# Minibinder mutants against a DUF1579 domain-containing protein

The target is a DUF1579 domain-containing protein from Alphaproteobacteria.

Target sequence: MFHKISFALAMGLCALPVSANSAEETPTAATPAQQFSAITSLVGKWDVEGNDVLKIHFEATAGGSVIVEKWMAGDRMHSLTIYHMDGDRLLATHYCPQGNQPRLAAGLSLDGGIRLTFQDATDLDSKESYQHDLHLSVKEDGSLIRSETYWGPEGAGDESSLMLTRAAG

Starting binder sequence: LEGLTLFQLELRLFFAWYDAMDNGRDNLPKEVKEKYVFFKRKYGGDHTPEEVEELREVIRELEK

Predicted complex (target, then binder):
């Protein structure tokens, strides 16, 4: 069984100095536009730790106004998420095997990470699960933690995370 | 299948389904199709150990 990672918010809130060596600086919050810019920097191919079948590709299109996150299994696309701005909001639409299309939105991110939460969905059936929260965090070594929750008829599911590293070549 | 996590099983389920359809397996048992729909609709959610074993069985049937 995969280990589910419970989030300790303390790592996401670098603003709270708690020791004699604590930084005096406040964390750098990220606006939706800054979050989209960070997503643009993810363009490229990513390997998934612990999964040699799944690859994740971020691709720019529409003159750079849209970033597409493609989940690839060999030559097949499993699912995708499409990111773009809407005025001063960042939106993501997820195209998922359930056949529904949740749309997530980002506001100000207090820890500077990319954070989107469920806004609405098309074709959502009351018996279906759907993506509710998405968090993308780039680590200092350049790896990417991709965390999400799915909600369903019985409420919020547990958060699951993938560790991604840029593919060689 | 016994060494795969739920995430790996869900990925494999969809791959097995796509291959079955590409190979023209229109005569799958009704029960297999119904269980596929159940797991498809619950993708990303939690499952009981009994449901995970049912998921493995659907995958086995699709990969026959």

All structures and changes in binding described here are computational predictions, and none has been confirmed by measurement.

## Helix 1 and the end of helix 2

The mutation D22F, in binder helix 1, is evaluated for its effect on binding, and the predicted call is neutral. D22 forms a salt bridge with target R76, whereas the phenylalanine finds no lasting partner. Small shifts follow around binder K40 and Y43. The salt bridge appears dispensable, and the starting design remains the parent sequence, the best so far and the basis for comparison.

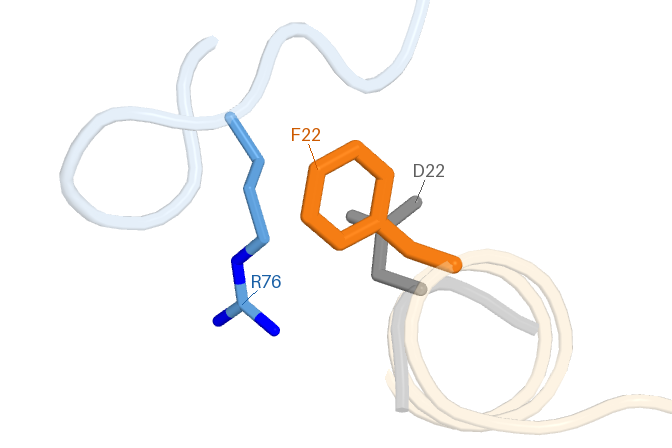
D22F near target R76, with the old binder laid onto the new pose, the old side chain in gray, the new one in orange and the target residue in blue. These views use one predicted model apiece and draw its polar contacts as dashes; a bond that most other predictions lack is treated as absent in the text.

The K40R/G44I mutant's affinity is estimated to be lower than that of the parent sequence. In the parent, K40 of helix 2 rests against target P97 and hydrogen-bonds to its backbone, while G44 in the following loop grazes target Y150. The mutant cannot be placed reliably on the target. Isoleucine may crowd or stiffen the loop, but this pair does not separate the two effects, and neither mutation is kept.

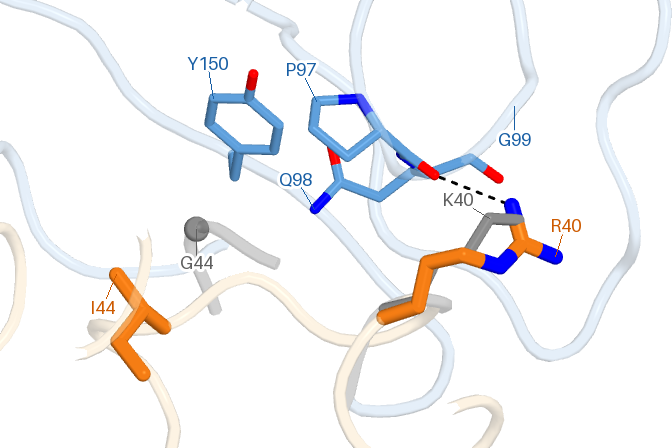
K40R and G44I with target P97, Q98, G99 and Y150.

Set against the parent sequence, F15D/K40Y is predicted to underperform. F15 in helix 1 makes only glancing contact with target A73, and K40 engages target P97. The mutations put a charge in place of an aromatic ring and a bulky ring in place of a flexible lysine. Either could be responsible, since no trustworthy complex emerges, and both are dropped.

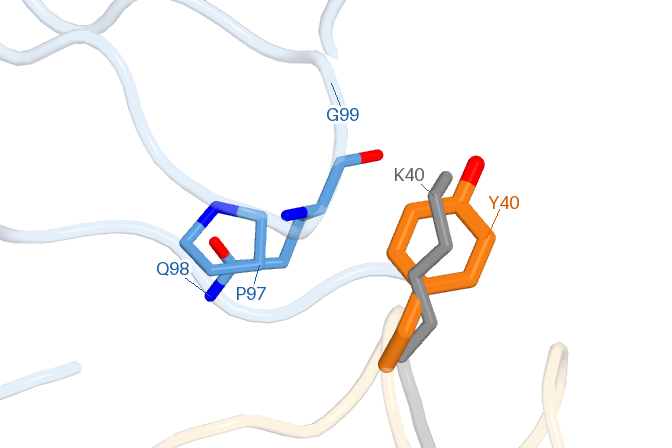
K40Y laid onto the parent's pose, with target P97, Q98 and G99.

The R41N mutant shows improved binding in the prediction. R41, near the end of helix 2, forms salt bridges with target D125 and E128 and lies against E128. Asparagine gives these up but retains the backbone hydrogen bonds to target S129. Binder Y43 also loses a backbone hydrogen bond to target Q98. These losses do not explain the gain, though they suggest that position 41 needs no positive charge. R41N joins the parent sequence.

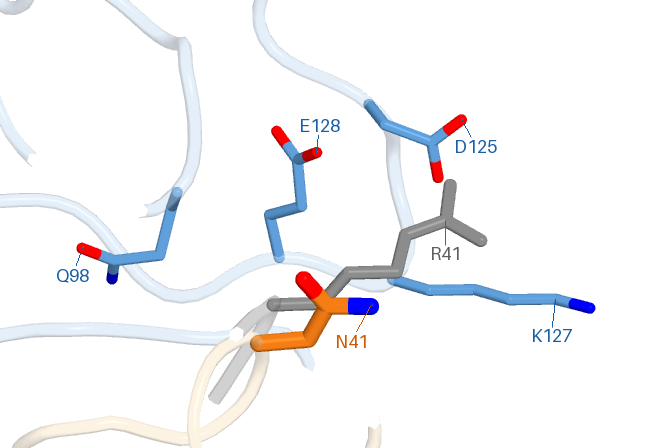
R41N with target Q98, D125, K127 and E128.

## Helix 1 and the loop around position 43

Y18W/Y43Q is assessed next, and the computed call is strongly unfavorable. In the current parent, Y18 of helix 1 lies against target R76 and H78 and hydrogen-bonds to H78. Y43 in the binder loop packs against target Y150, hydrogen-bonds to target E148 and makes a backbone hydrogen bond to target S129. The mutant has no dependable bound model. Tryptophan may fit poorly, or glutamine may fail to replace the ring's packing, and the pair is set aside.

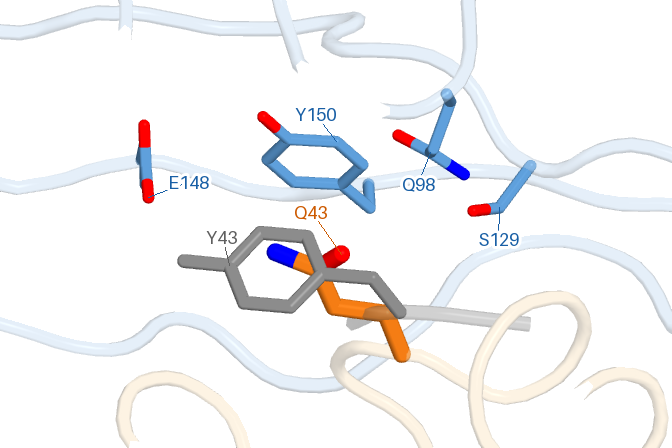
Y43Q with target Q98, S129, E148 and Y150.

The L11I mutant's affinity is estimated to be close to that of the parent sequence. L11 in helix 1 only brushes target N51 and W71, while isoleucine sits more fully against W71. The two side chains have the same size and similar hydrophobicity, which may be why the shift matters little. The parent stays as it is.

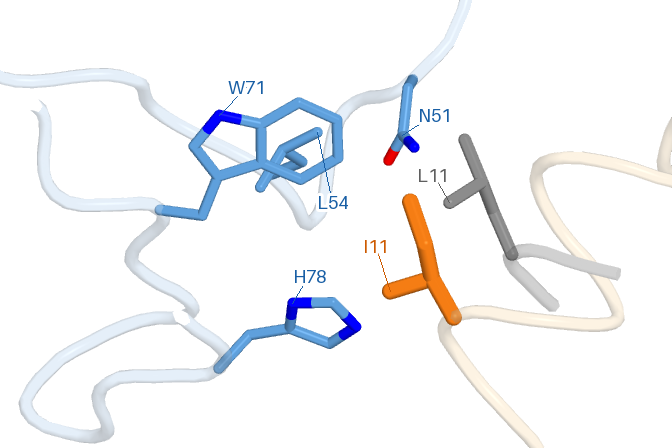
L11I with target N51, L54, W71 and H78.

Compared with the parent sequence, K42Y/Y43G is predicted to fall short. K42, at the end of helix 2, scarcely reaches target S129, whereas Y43 engages target S129, E148 and Y150. The mutant's position on the target is uncertain. Glycine removes the ring and makes the loop more flexible, a plausible cause, although K42Y may contribute. Neither is retained.

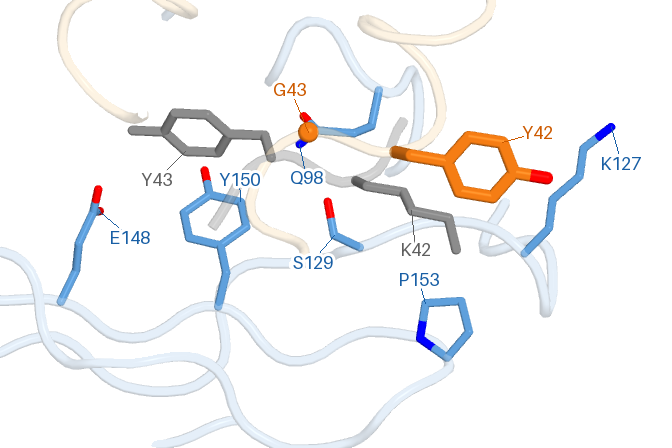
K42Y and Y43G with target Q98, K127, S129, E148, Y150 and P153.

The L11I/D22W mutant shows stronger modelled binding. In helix 1, I11 now packs against target H78, replacing leucine's light contact with target N51 and W71. W22 gives up the salt bridge to target R76 and forms no persistent contact, while binder Y43 gains packing against target C96. Since L11I alone is neutral, the gain seems to need D22W, alone or in combination, though no direct contact explains its role. Both mutations enter the parent sequence.

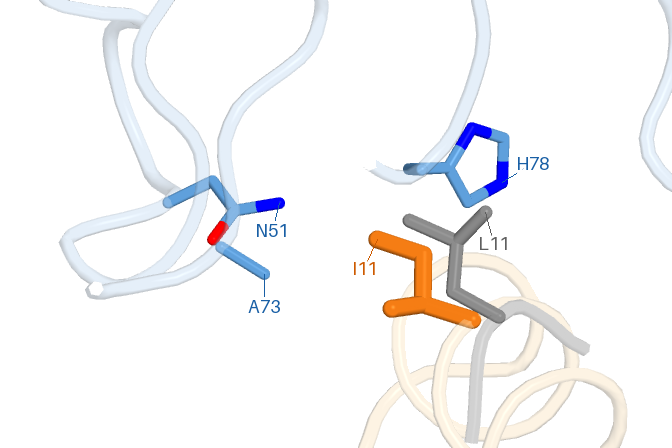
L11I with target N51, A73 and H78, with the old binder laid onto the new pose.

For Y18D, in helix 1, the predicted effect on binding is unfavorable. Y18 only skims target R76 in this parent, and aspartate forms a salt bridge with it, so the contacts do not account for the loss. One possibility is that a charge beside binder D19 costs more in repulsion and desolvation than the bridge returns. Y18 stays.

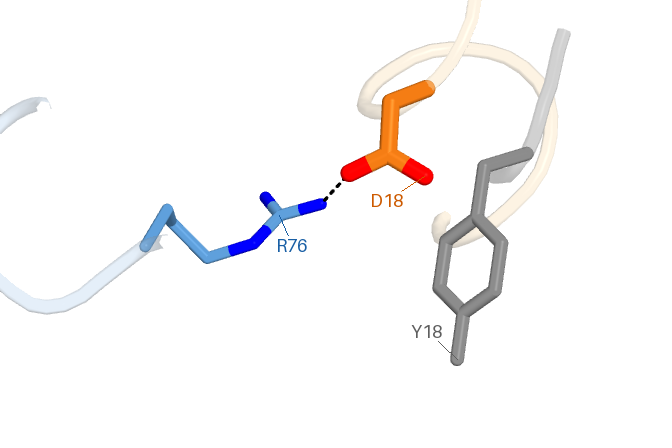
Y18D with target R76.

The N41F/Y43L mutant's affinity is estimated to be far lower than that of the parent sequence. Binder N41 lies against target K127 and E128, binder Y43 against target C96, Q98 and Y150, and both make backbone hydrogen bonds to target S129. No convincing complex is obtained for the mutant. Purely hydrophobic side chains may suit this partly polar patch badly, but the loss cannot be assigned to either mutation. Both are discarded.

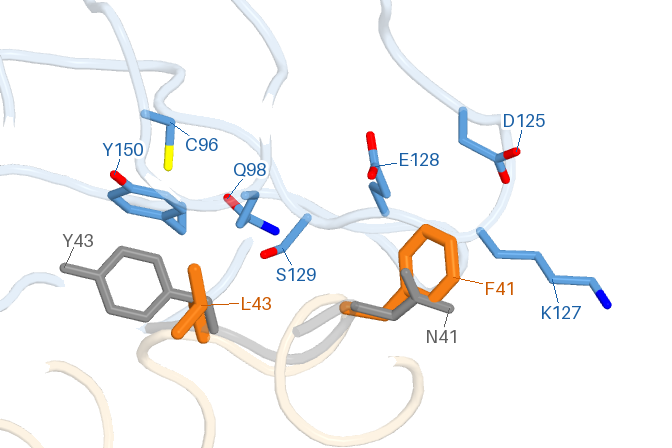
N41F and Y43L laid onto the parent's pose, with target C96, Q98, K127, E128, S129 and Y150.

## The middle of helix 1 and the loop around position 45

Against the parent sequence, F14Y/F15L is predicted to underperform by a wide margin. Binder F14 rests on target P97 and Q98, whereas tyrosine moves to target M77 and H78 and hydrogen-bonds to the M77 backbone. Binder F15 covers target A73, R76, M77 and H78, of which leucine keeps only A73 and R76. Binder K40 also rearranges and loses its salt bridge to target E128. The added hydroxyl and smaller neighbor may together reseat helix 1, and both phenylalanines are retained.

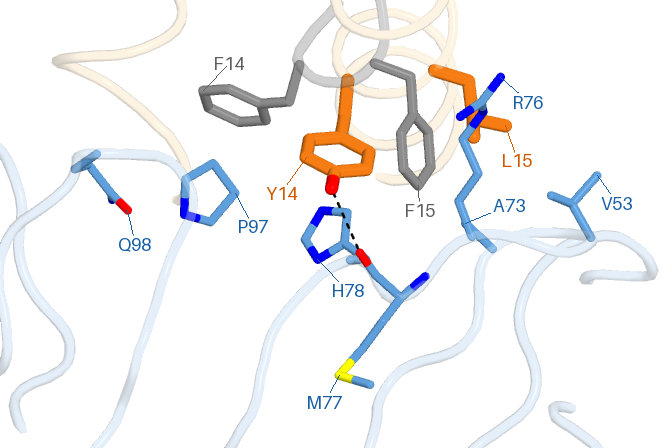
F14Y and F15L with target A73, R76, M77, H78, P97 and Q98.

The G45M mutant shows better predicted binding. Glycine at this loop position has no consistent contact with the target. Methionine reaches across target S129, Y150, W151, G152 and G157. Its long, flexible, nonpolar side chain probably helps by covering a surface that glycine leaves unused. G45M is carried into the parent sequence.

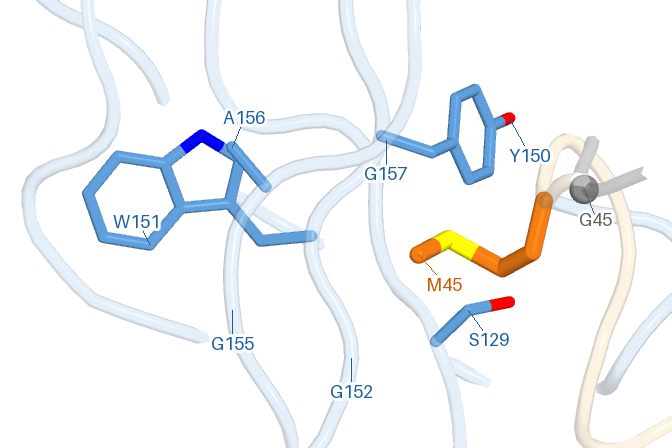
G45M with target S129, Y150, W151, G152, G155, A156 and G157.

F15R is evaluated on this background, and the computed call is strongly unfavorable. The parent's F15 spans target A73, R76, M77 and H78, while the mutant settles into no reliable binding mode. Arginine removes the aromatic ring and would bring a positive charge close to target R76, so lost packing and repulsion are both plausible causes. F15 stays.

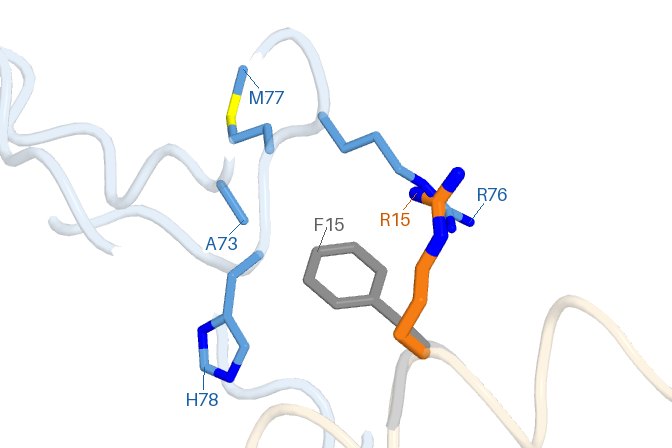
F15R laid onto the parent's pose, with target A73, R76, M77 and H78.

The Y43Q/M45S mutant's affinity is estimated to be far below that of the parent sequence. Binder Y43 and M45 both press against target Y150, with the tyrosine extending to target C96 and Q98 and the methionine to target W151 and its surroundings. The mutant's modelled placement is too uncertain to interpret. Smaller polar side chains probably strip away much of the loop's packing, and neither is kept.

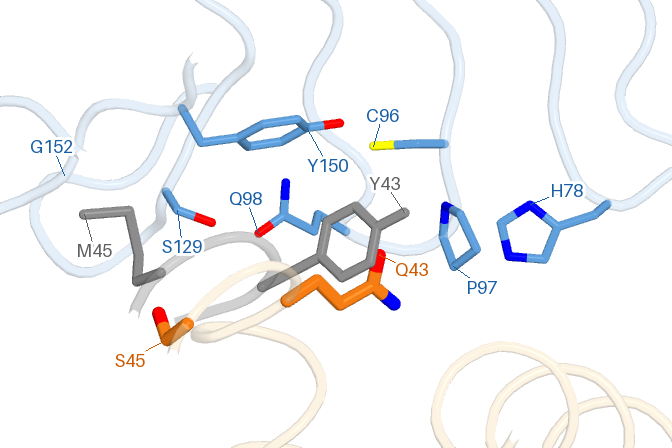
Y43Q and M45S with target H78, C96, P97, Q98, S129, Y150 and G152.

## The N-terminal part of helix 1 and position 40 in helix 2

Set against the parent sequence, F7L/Q8T is predicted to outperform it. Binder L7 keeps phenylalanine's contacts with target W71 and L162 but loses target L54. Where binder Q8 hardly meets target G50 and N51, threonine hydrogen-bonds to N51 and packs against target V53. Binder Y43 also gains a hydrogen bond to target H78. The threonine contacts offer a possible explanation, but neither mutation is tested alone. Both join the parent sequence.

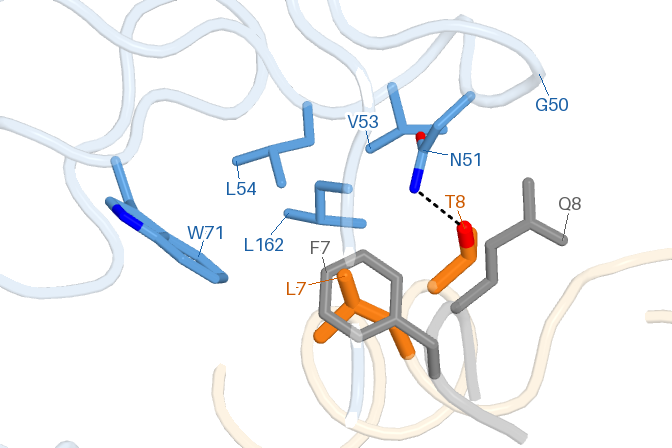
F7L and Q8T with target G50, N51, V53, L54, W71 and L162.

The K40R mutant shows essentially unchanged binding in the prediction. Arginine preserves lysine's packing and backbone hydrogen bond with target Q98 but loses the salt bridge to target E128, which therefore seems to add little. This tolerance points to G44I as the likelier problem in K40R/G44I, although the backgrounds differ. K40 is retained.

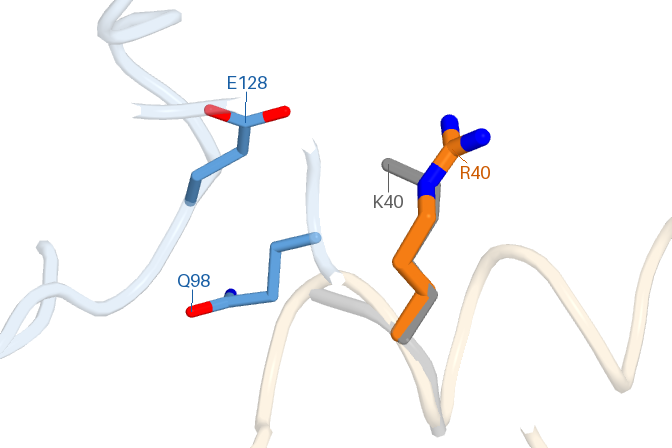
K40R with target Q98 and E128.

## The interface as a whole

The best design carries F7L, Q8T, L11I, D22W, R41N and G45M. It is predicted to bind far better than the starting design, and its interface is modelled with confidence.

Final binder sequence: LEGLTLLTLEIRLFFAWYDAMWNGRDNLPKEVKEKYVFFKNKYGMDHTPEEVEELREVIRELEK

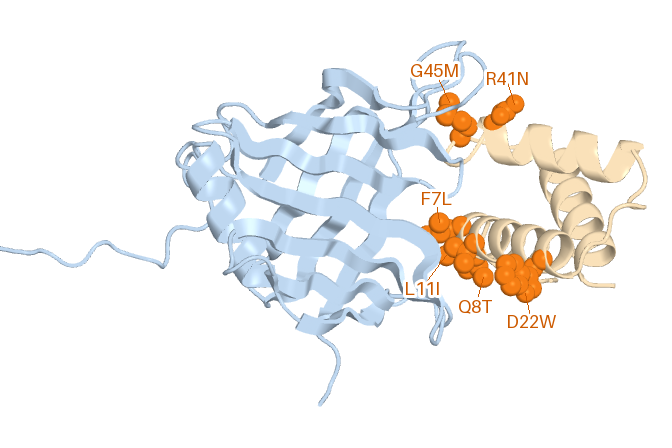
The whole final complex, with the target in pale blue, the binder in pale orange and the side chains that differ from the start as orange spheres.

Along binder helix 1, the predictions favor a mostly hydrophobic face. Phenylalanine at position 14 meets target P97 and Q98, and phenylalanine at 15 covers target A73 and R76 to H78. Aliphatic residues suit position 7, against target W71 and L162, and position 11, against target L54 and H78. Threonine at 8, favored together with L7, adds a hydrogen bond to target N51. Binder D19, which is never varied, pairs with target R76, while position 22 needs no acid.

At the end of helix 2 and in the loop, the predictions favor lysine or arginine at 40 beside target Q98, and asparagine at 41 with its backbone bonded to target S129. They also favor tyrosine at 43 and methionine at 45, packed around target Y150. Every mutant lacking Y43 fares worse, though each carries another mutation too.

The predictions argue against a charge at binder position 15, aspartate at 18, the F14Y/F15L pair, smaller polar residues at 43 and 45 together and, tentatively, bulk at 44. Salt bridges alone are a poor guide on this target: those from positions 22, 40 and 41 can be lost without a predicted penalty, and gaining one at 18 accompanies weaker predicted binding.